# Editing a nanobody against a bacterial thioesterase domain

The target is a bacterial protein containing a thioesterase domain. The binding site spans several of its strands, nearby loops and part of a helix.

Target sequence: MNPYEGGKRIAELGSKRINNLLISSSAAYLSDYINMPEAVWFGDNIPPTLVLEMTTSCINQGWNGIVNGGFTAKLIDLVGGTAAAVVADQQFDKMIVLKHSELDYHMAIPINKTILTVAQVESVEAENRAITTLVRVMSTDKTTVYTTGTLFLRIIDFVRLSNENSLRT

Starting nanobody: EVQLVESGGGVVQPGGSLRLSCAASGSISSRNTMAWYRQAPGKQRELVALIYNTGGTQSADSVKGRFTISRVNAKDTVYLQMNSLRPEDTALYYCYMALFEEYYTGEYWGQGTLVTVSS

Everything said here about binding, structures and outcomes alike, is computed rather than measured. Numbering is sequential along each chain, with no antibody scheme, and residues belong to the nanobody unless marked as the target's.

In the starting model, Thr33, Leu47, Leu50 and Tyr96 gather around Ile46 on a target loop. Arg31, Tyr52 and Thr54 follow the target strand from Glu122 to Glu125, while the backbone of the CDR3 loop hydrogen-bonds to target Arg136.

## Thr54Phe and Tyr104Arg

Problem: What do Thr54Phe in CDR2 and Tyr104Arg in CDR3 do?

Solution: The mutant scores far below the starting design. Phe54 still rests against target Glu125, and Arg104 keeps the backbone hydrogen bond to target Arg136. Tyr37 and Tyr52 even gain packing against target Ile46 and Pro48, respectively, so the contacts do not explain the drop.

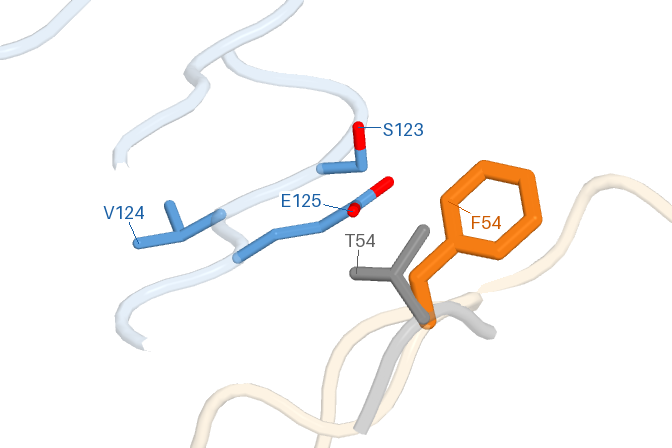
Thr54Phe beside target Ser123, Val124 and Glu125, with the old side chain gray, the new one orange and target residues blue. Each close-up shows one of several predicted models, with close polar atoms joined by dashes; a bond that most other predictions lack is treated as absent in the text.

## Arg31Lys and Tyr104Ile

Problem: How does Arg31Lys in CDR1 fare with Tyr104Ile?

Solution: The modelled interface deteriorates sharply. Before the edits, Arg31 forms a salt bridge with target Glu122, and the Tyr104 backbone bonds to target Arg136. Afterwards, the nanobody cannot be placed reliably. Lysine keeps the charge but may lack the reach, though either edit could be responsible.

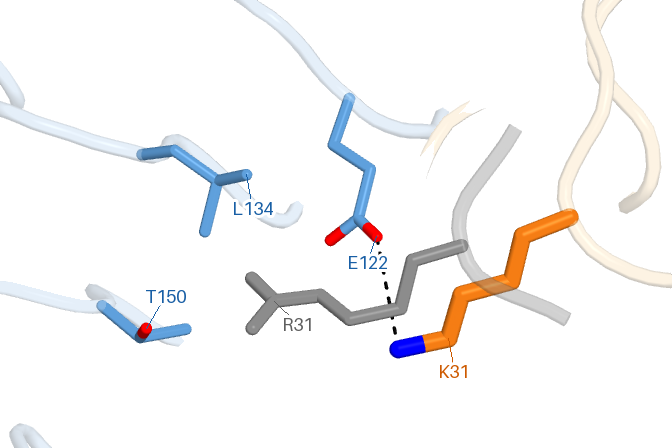
Arg31Lys with target Glu122, Leu134 and Thr150.

## Gln58Ile and Phe100Asn

Problem: What follows from Gln58Ile in CDR2 and Phe100Asn in CDR3?

Solution: This mutant is far inferior by the score, and its position is uncertain. Gln58 only grazes target Gln91, whereas Phe100 lies against target Pro47, Glu122 and Leu134. Trading that broad nonpolar ring for a small amide is plausibly the costlier edit.

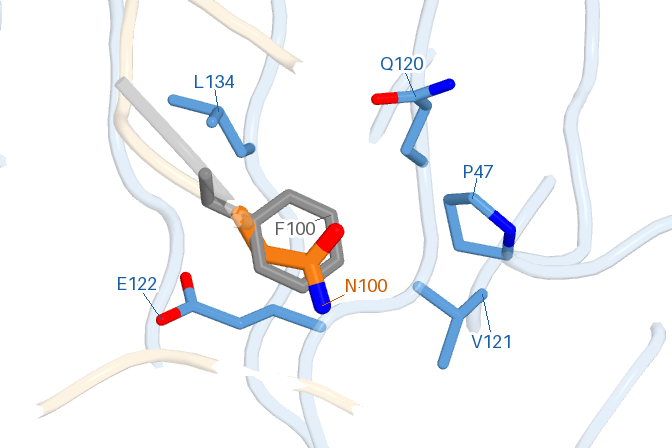
Phe100Asn, overlaid on the earlier pose, with target Pro47, Glu122 and Leu134.

## Tyr52Asn and Thr105Met

Problem: Where do Tyr52Asn in CDR2 and Thr105Met in CDR3 lead?

Solution: They score far below the starting design, with no dependable binding pose. Tyr52 covers target Glu122, Ser123 and Val124, and Thr105 hydrogen-bonds to target Gln120 and Arg136. Asparagine offers less surface and methionine has no hydroxyl, so both patches may suffer.

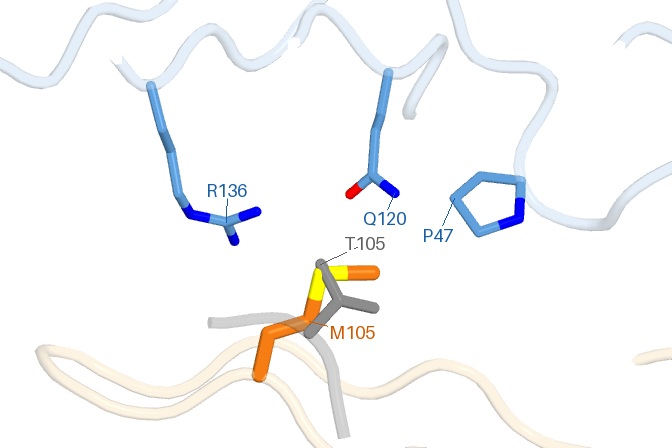
Thr105Met, overlaid on the earlier pose, with target Pro47, Gln120 and Arg136.

## Gly56Leu and Tyr96Trp

Problem: What happens when Gly56Leu in CDR2 and Tyr96Trp in CDR3 add bulk?

Solution: The modelled interface deteriorates greatly, leaving the new contacts uncertain. Originally, Gly56 brushes target Val124, while Tyr96 presses against target Ile46 and hydrogen-bonds to its backbone. Tryptophan's larger ring, lacking the hydroxyl, may not reproduce that fit.

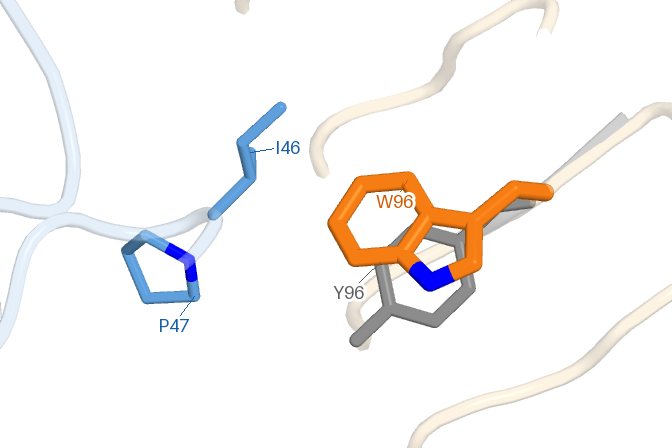
Tyr96Trp with target Ile46 and Pro47.

## Glu101Asp and Glu102Arg

Problem: How does CDR3 respond to Glu101Asp and Glu102Arg?

Solution: The mutant scores far below the starting design. Arg102 removes a negative charge near target Asp104 and packs against target His106 and Thr148. Both edited positions keep their backbone bonds to target Arg136, and Tyr103 gains one. These apparently favorable contacts leave the outcome unexplained.

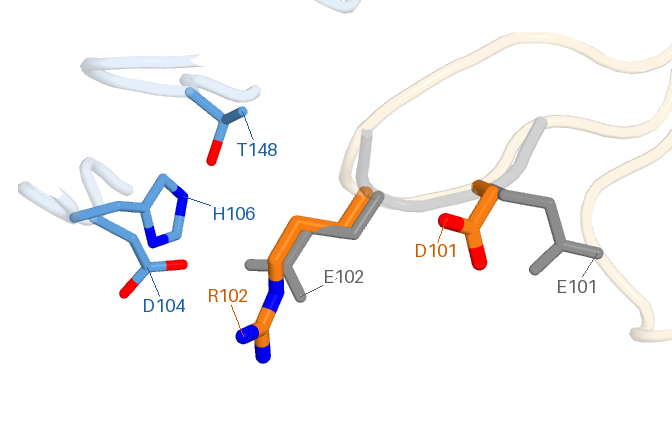
Glu102Arg and Glu101Asp with target Asp104, His106 and Thr148.

## Gly56Leu and Tyr96Leu

Problem: What if Gly56Leu comes with Tyr96Leu?

Solution: By the score, the pair is far inferior, and no reliable pose emerges. Leucine's side chain cannot make Tyr96's hydrogen bond to the target Ile46 backbone. That loss could matter for tryptophan too, but both mutants also carry Gly56Leu, which may crowd target Val124.

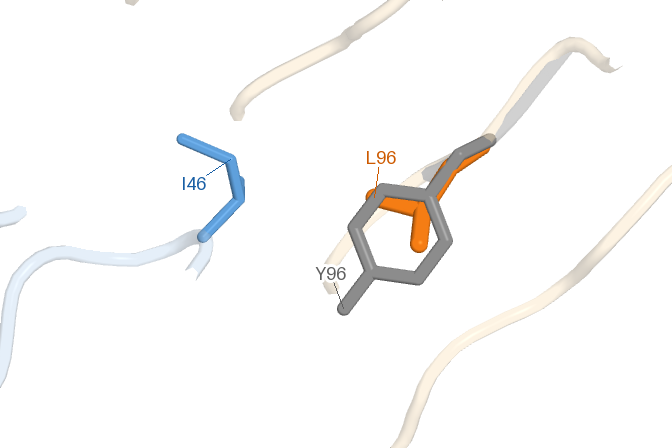
Tyr96Leu, overlaid on the earlier pose, with target Ile46.

## Arg31Asn and Tyr52Lys

Problem: What comes of relocating a positive charge through Arg31Asn and Tyr52Lys?

Solution: The modelled interface deteriorates severely, and the nanobody's placement is unclear. Neutral asparagine cannot keep the salt bridge to target Glu122, and flexible lysine probably substitutes poorly for a flat ring along target Glu122 to Val124.

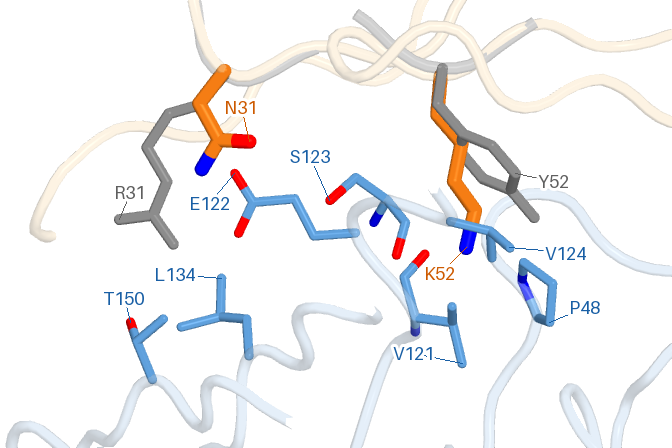
Tyr52Lys and Arg31Asn, overlaid on the earlier pose, with target Glu122, Ser123 and Val124.

## Gly56Phe and Thr105Tyr

Problem: How do the aromatic edits Gly56Phe and Thr105Tyr fare?

Solution: This mutant scores far below the starting design and has no trustworthy pose. Rings may be too large where Gly56 skims target Val124, or where compact Thr105 bonds to target Gln120 and Arg136.

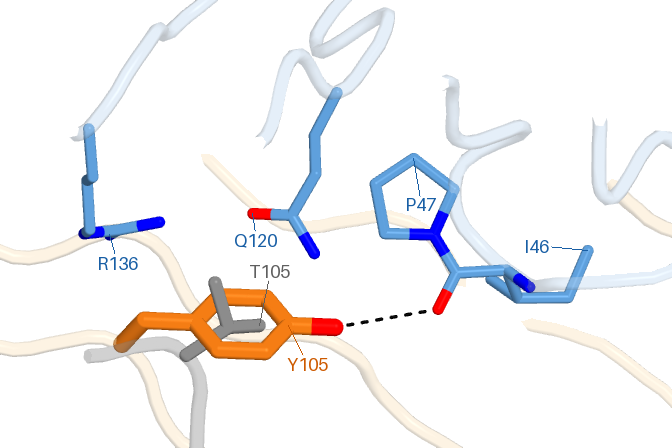
Thr105Tyr with target Ile46, Pro47, Gln120 and Arg136.

## Leu50Tyr and Thr105Val

Problem: What is the effect of Leu50Tyr in CDR2 with Thr105Val?

Solution: The result is far inferior by the score. The model cannot establish whether Tyr50 retains leucine's contact with target Ile46. Valine has threonine's shape without its hydroxyl, suggesting that the bonds to target Gln120 and Arg136 matter, although that edit is not isolated.

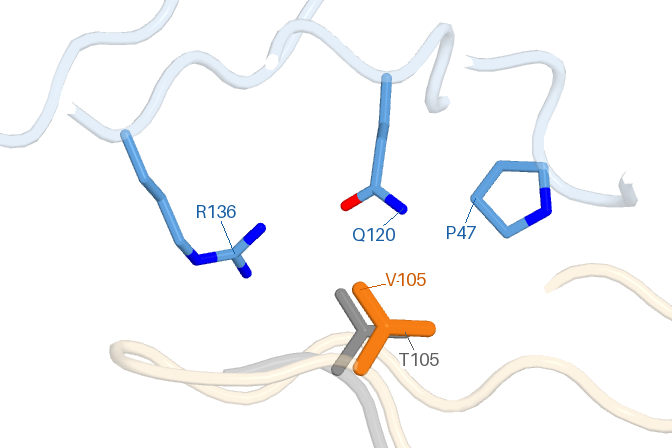
Thr105Val with target Pro47, Gln120 and Arg136.

## Gln58Lys and Glu102Asn

Problem: What do Gln58Lys and Glu102Asn do together?

Solution: The modelled interface deteriorates steeply. Position 58 loses its faint contact with target Gln91. Asn102 removes the like-charge pairing with target Asp104, but loses the backbone bond to target Arg136 and only grazes that residue and target Thr148. The lost bond may outweigh any electrostatic relief.

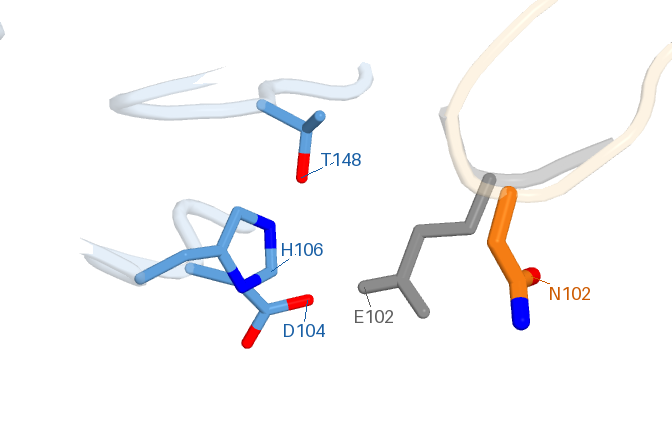
Glu102Asn with target Asp104, His106 and Thr148.

## Gly56Asp and Tyr103Phe

Problem: Where do Gly56Asp in CDR2 and Tyr103Phe in CDR3 lead?

Solution: The mutant scores above the starting design and becomes the best design so far, carrying both edits forward. Where glycine hardly reaches target Val124, Asp56 packs against target Val124 and Glu125 and hydrogen-bonds to the target Ala126 backbone.

Phe103 gives up a hydrogen bond to target His106 but still lies against it and target Val145. Aspartate can accept a backbone hydrogen bond, unlike the leucine and phenylalanine side chains tried at 56. That may explain the gain, though Phe103 could contribute.

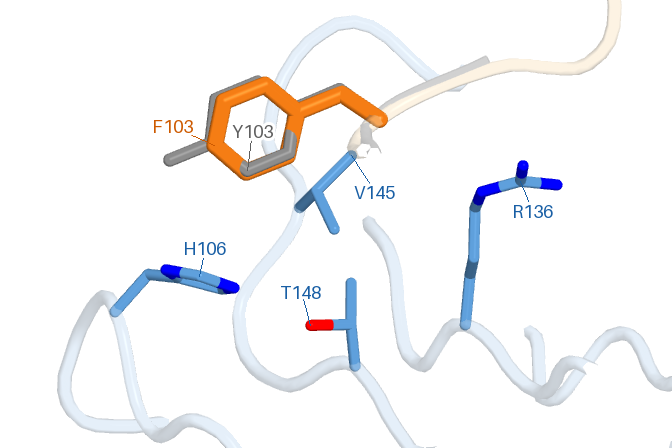
Tyr103Phe with target His106, Arg136, Val145 and Thr148.

## Leu50Tyr and Tyr104Gln

Problem: How does this design respond to Leu50Tyr and Tyr104Gln?

Solution: The modelled interface improves, and both edits are kept. Tyr50 preserves the packing against target Ile46 and adds a hydrogen bond to target Gln91. Gln104 retains the backbone bond to target Arg136. Nearby, Thr54 settles against target Val124, and Gln58 against target Gln91.

Tyrosine seems suited to bridging nonpolar and polar neighbors. Its earlier poor showing may therefore reflect Thr105Val, although the surrounding design also differs.

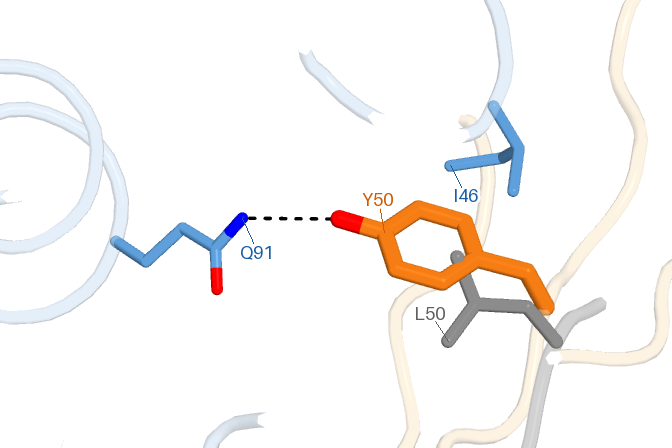
Leu50Tyr with target Ile46 and Gln91.

## Asp56Gly and Glu101Asp

Problem: What happens when the reversal Asp56Gly accompanies Glu101Asp?

Solution: The pair scores far below the best design so far, with no reliable placement. Glycine removes the side chain that reaches target Val124, Glu125 and Ala126. Yet the starting design has a pose with Gly56, so shortening Glu101, whose backbone bonds to target Arg136, may also matter.

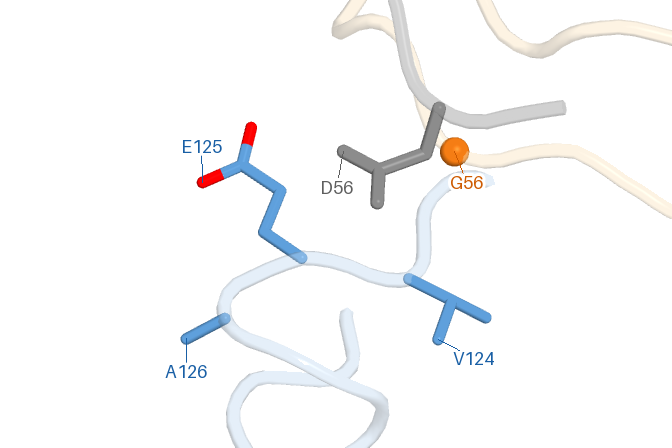
Asp56Gly with target Val124, Glu125 and Ala126.

## Tyr52Arg and Phe103Val

Problem: What follows when Tyr52Arg and Phe103Val replace two rings?

Solution: This mutant is far inferior by the score, and its contacts are unresolved. In the best design so far, Tyr52 spans target Val121 to Val124, and Phe103 meets target His106, Val145 and Thr148. Flexible arginine and small valine probably cover these surfaces less well.

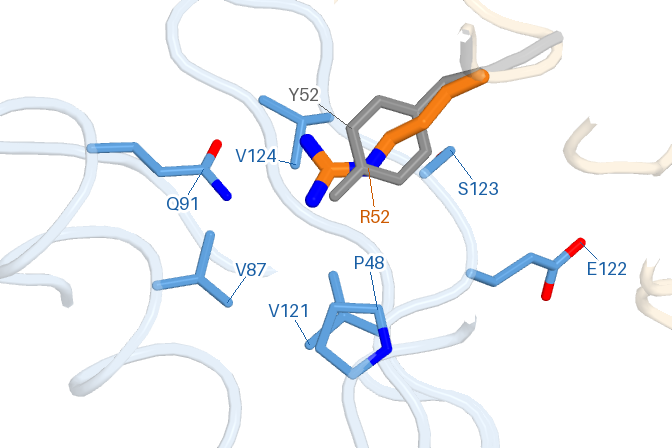
Tyr52Arg, overlaid on the earlier pose, with target Val121, Glu122, Ser123 and Val124.

## Tyr96Phe and Phe100Ser

Problem: How do Tyr96Phe and Phe100Ser affect CDR3's fit?

Solution: The modelled interface deteriorates drastically, and no convincing pose remains. Phe96 lacks the hydroxyl for bonding to the target Ile46 backbone, while serine is probably too small to replace Phe100 against target Pro47 and Leu134. Either loss could be decisive.

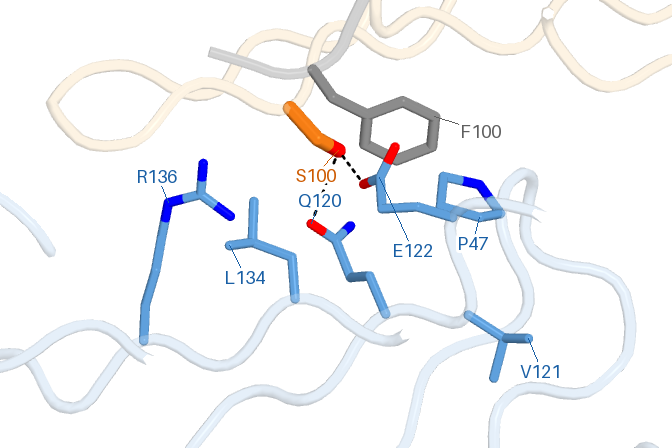
Phe100Ser with target Pro47, Gln120, Glu122 and Leu134.

## Thr33Ile and Glu107Lys

Problem: What comes of Thr33Ile in CDR1 and Glu107Lys in CDR3?

Solution: The mutant is superior by the score, and both edits join the best design so far. Ile33 loses threonine's hydrogen bond to the target Glu122 backbone but extends its packing from target Ile46 to Pro47. Lys107 just brushes target Ile46, where glutamate has no consistent contact.

In the framework, Tyr37 gains a hydrogen bond to the backbone of target Asp44, and Leu47 packs against that residue. Phe100 also reaches target Gln120. A snugger nonpolar fit around the target loop may be responsible, but the charge reversal cannot be discounted.

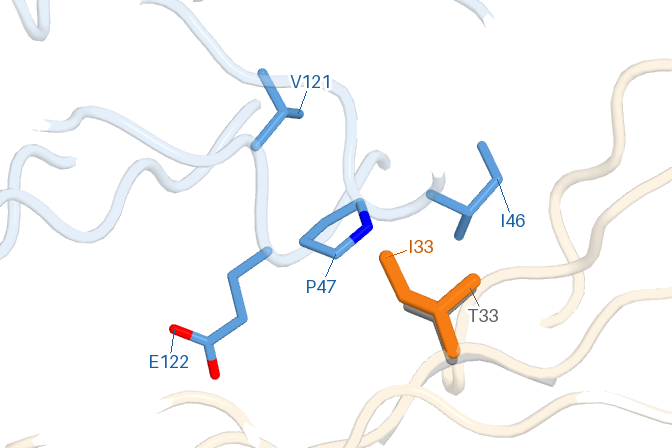
Thr33Ile with target Ile46, Pro47, Val121 and Glu122.

## Tyr50Lys and Tyr52Asp

Problem: What do the charged edits Tyr50Lys and Tyr52Asp do in CDR2?

Solution: They score far below the best design so far, leaving the pose in doubt. Tyr50 rests on target Ile46 and Pro48 and bonds to target Gln91, while Tyr52 covers target Val121 to Val124. Charged replacements probably sacrifice that packing and are costly to bury.

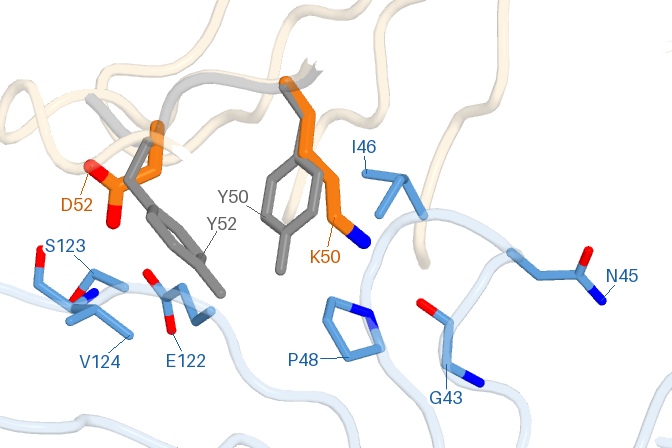
Tyr52Asp and Tyr50Lys, overlaid on the earlier pose, with target Ile46, Pro48, Glu122 and Val124.

## Thr33Ile, Leu50Tyr, Gly56Asp, Tyr103Phe, Tyr104Gln and Glu107Lys together

The best design overall carries these six edits. It scores far above the start, and its interface is predicted with confidence.

Final nanobody: EVQLVESGGGVVQPGGSLRLSCAASGSISSRNIMAWYRQAPGKQRELVAYIYNTGDTQSADSVKGRFTISRVNAKDTVYLQMNSLRPEDTALYYCYMALFEEFQTGKYWGQGTLVTVSS

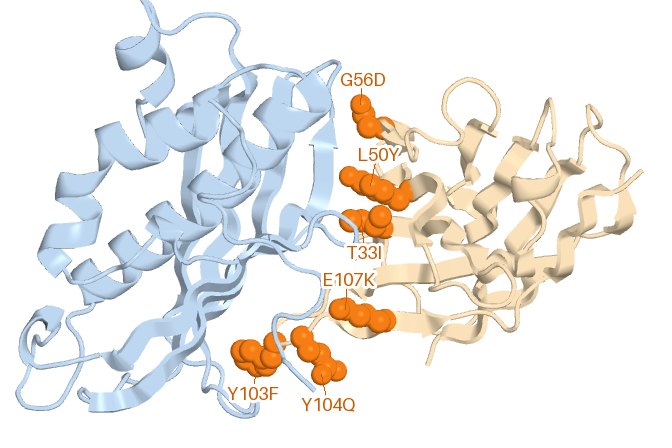
The whole final complex, with the target pale blue, the nanobody pale orange and side chains that differ from the start as orange spheres.

## What this target wants from a binder

Because the edits come in pairs, preferences at single positions are inferences. Around target Ile46 and Pro47, the predictions favor nonpolar packing from Ile33, Leu47 and Phe100. Tyrosines add hydrogen bonds: Tyr37 and Tyr96 to the target loop's backbone, and Tyr50 to target Gln91.

Along target Val121 to Ala126, they favor Arg31 for its salt bridge, an aromatic ring at 52, and small polar residues that bond to the backbone, Thr54 and Asp56. In CDR3, they favor the backbone at 101, 102 and 104 bonding to target Arg136, a ring at 103 against target His106 and Val145, and a small hydroxyl-bearing residue at 105.

The predictions argue against giving up the rings at 52 and 100, removing the hydroxyls at 96 and 105, shortening Glu101, or placing bulky nonpolar residues at 54 and 56. Extra contacts or better charge matching alone do not guarantee stronger predicted binding.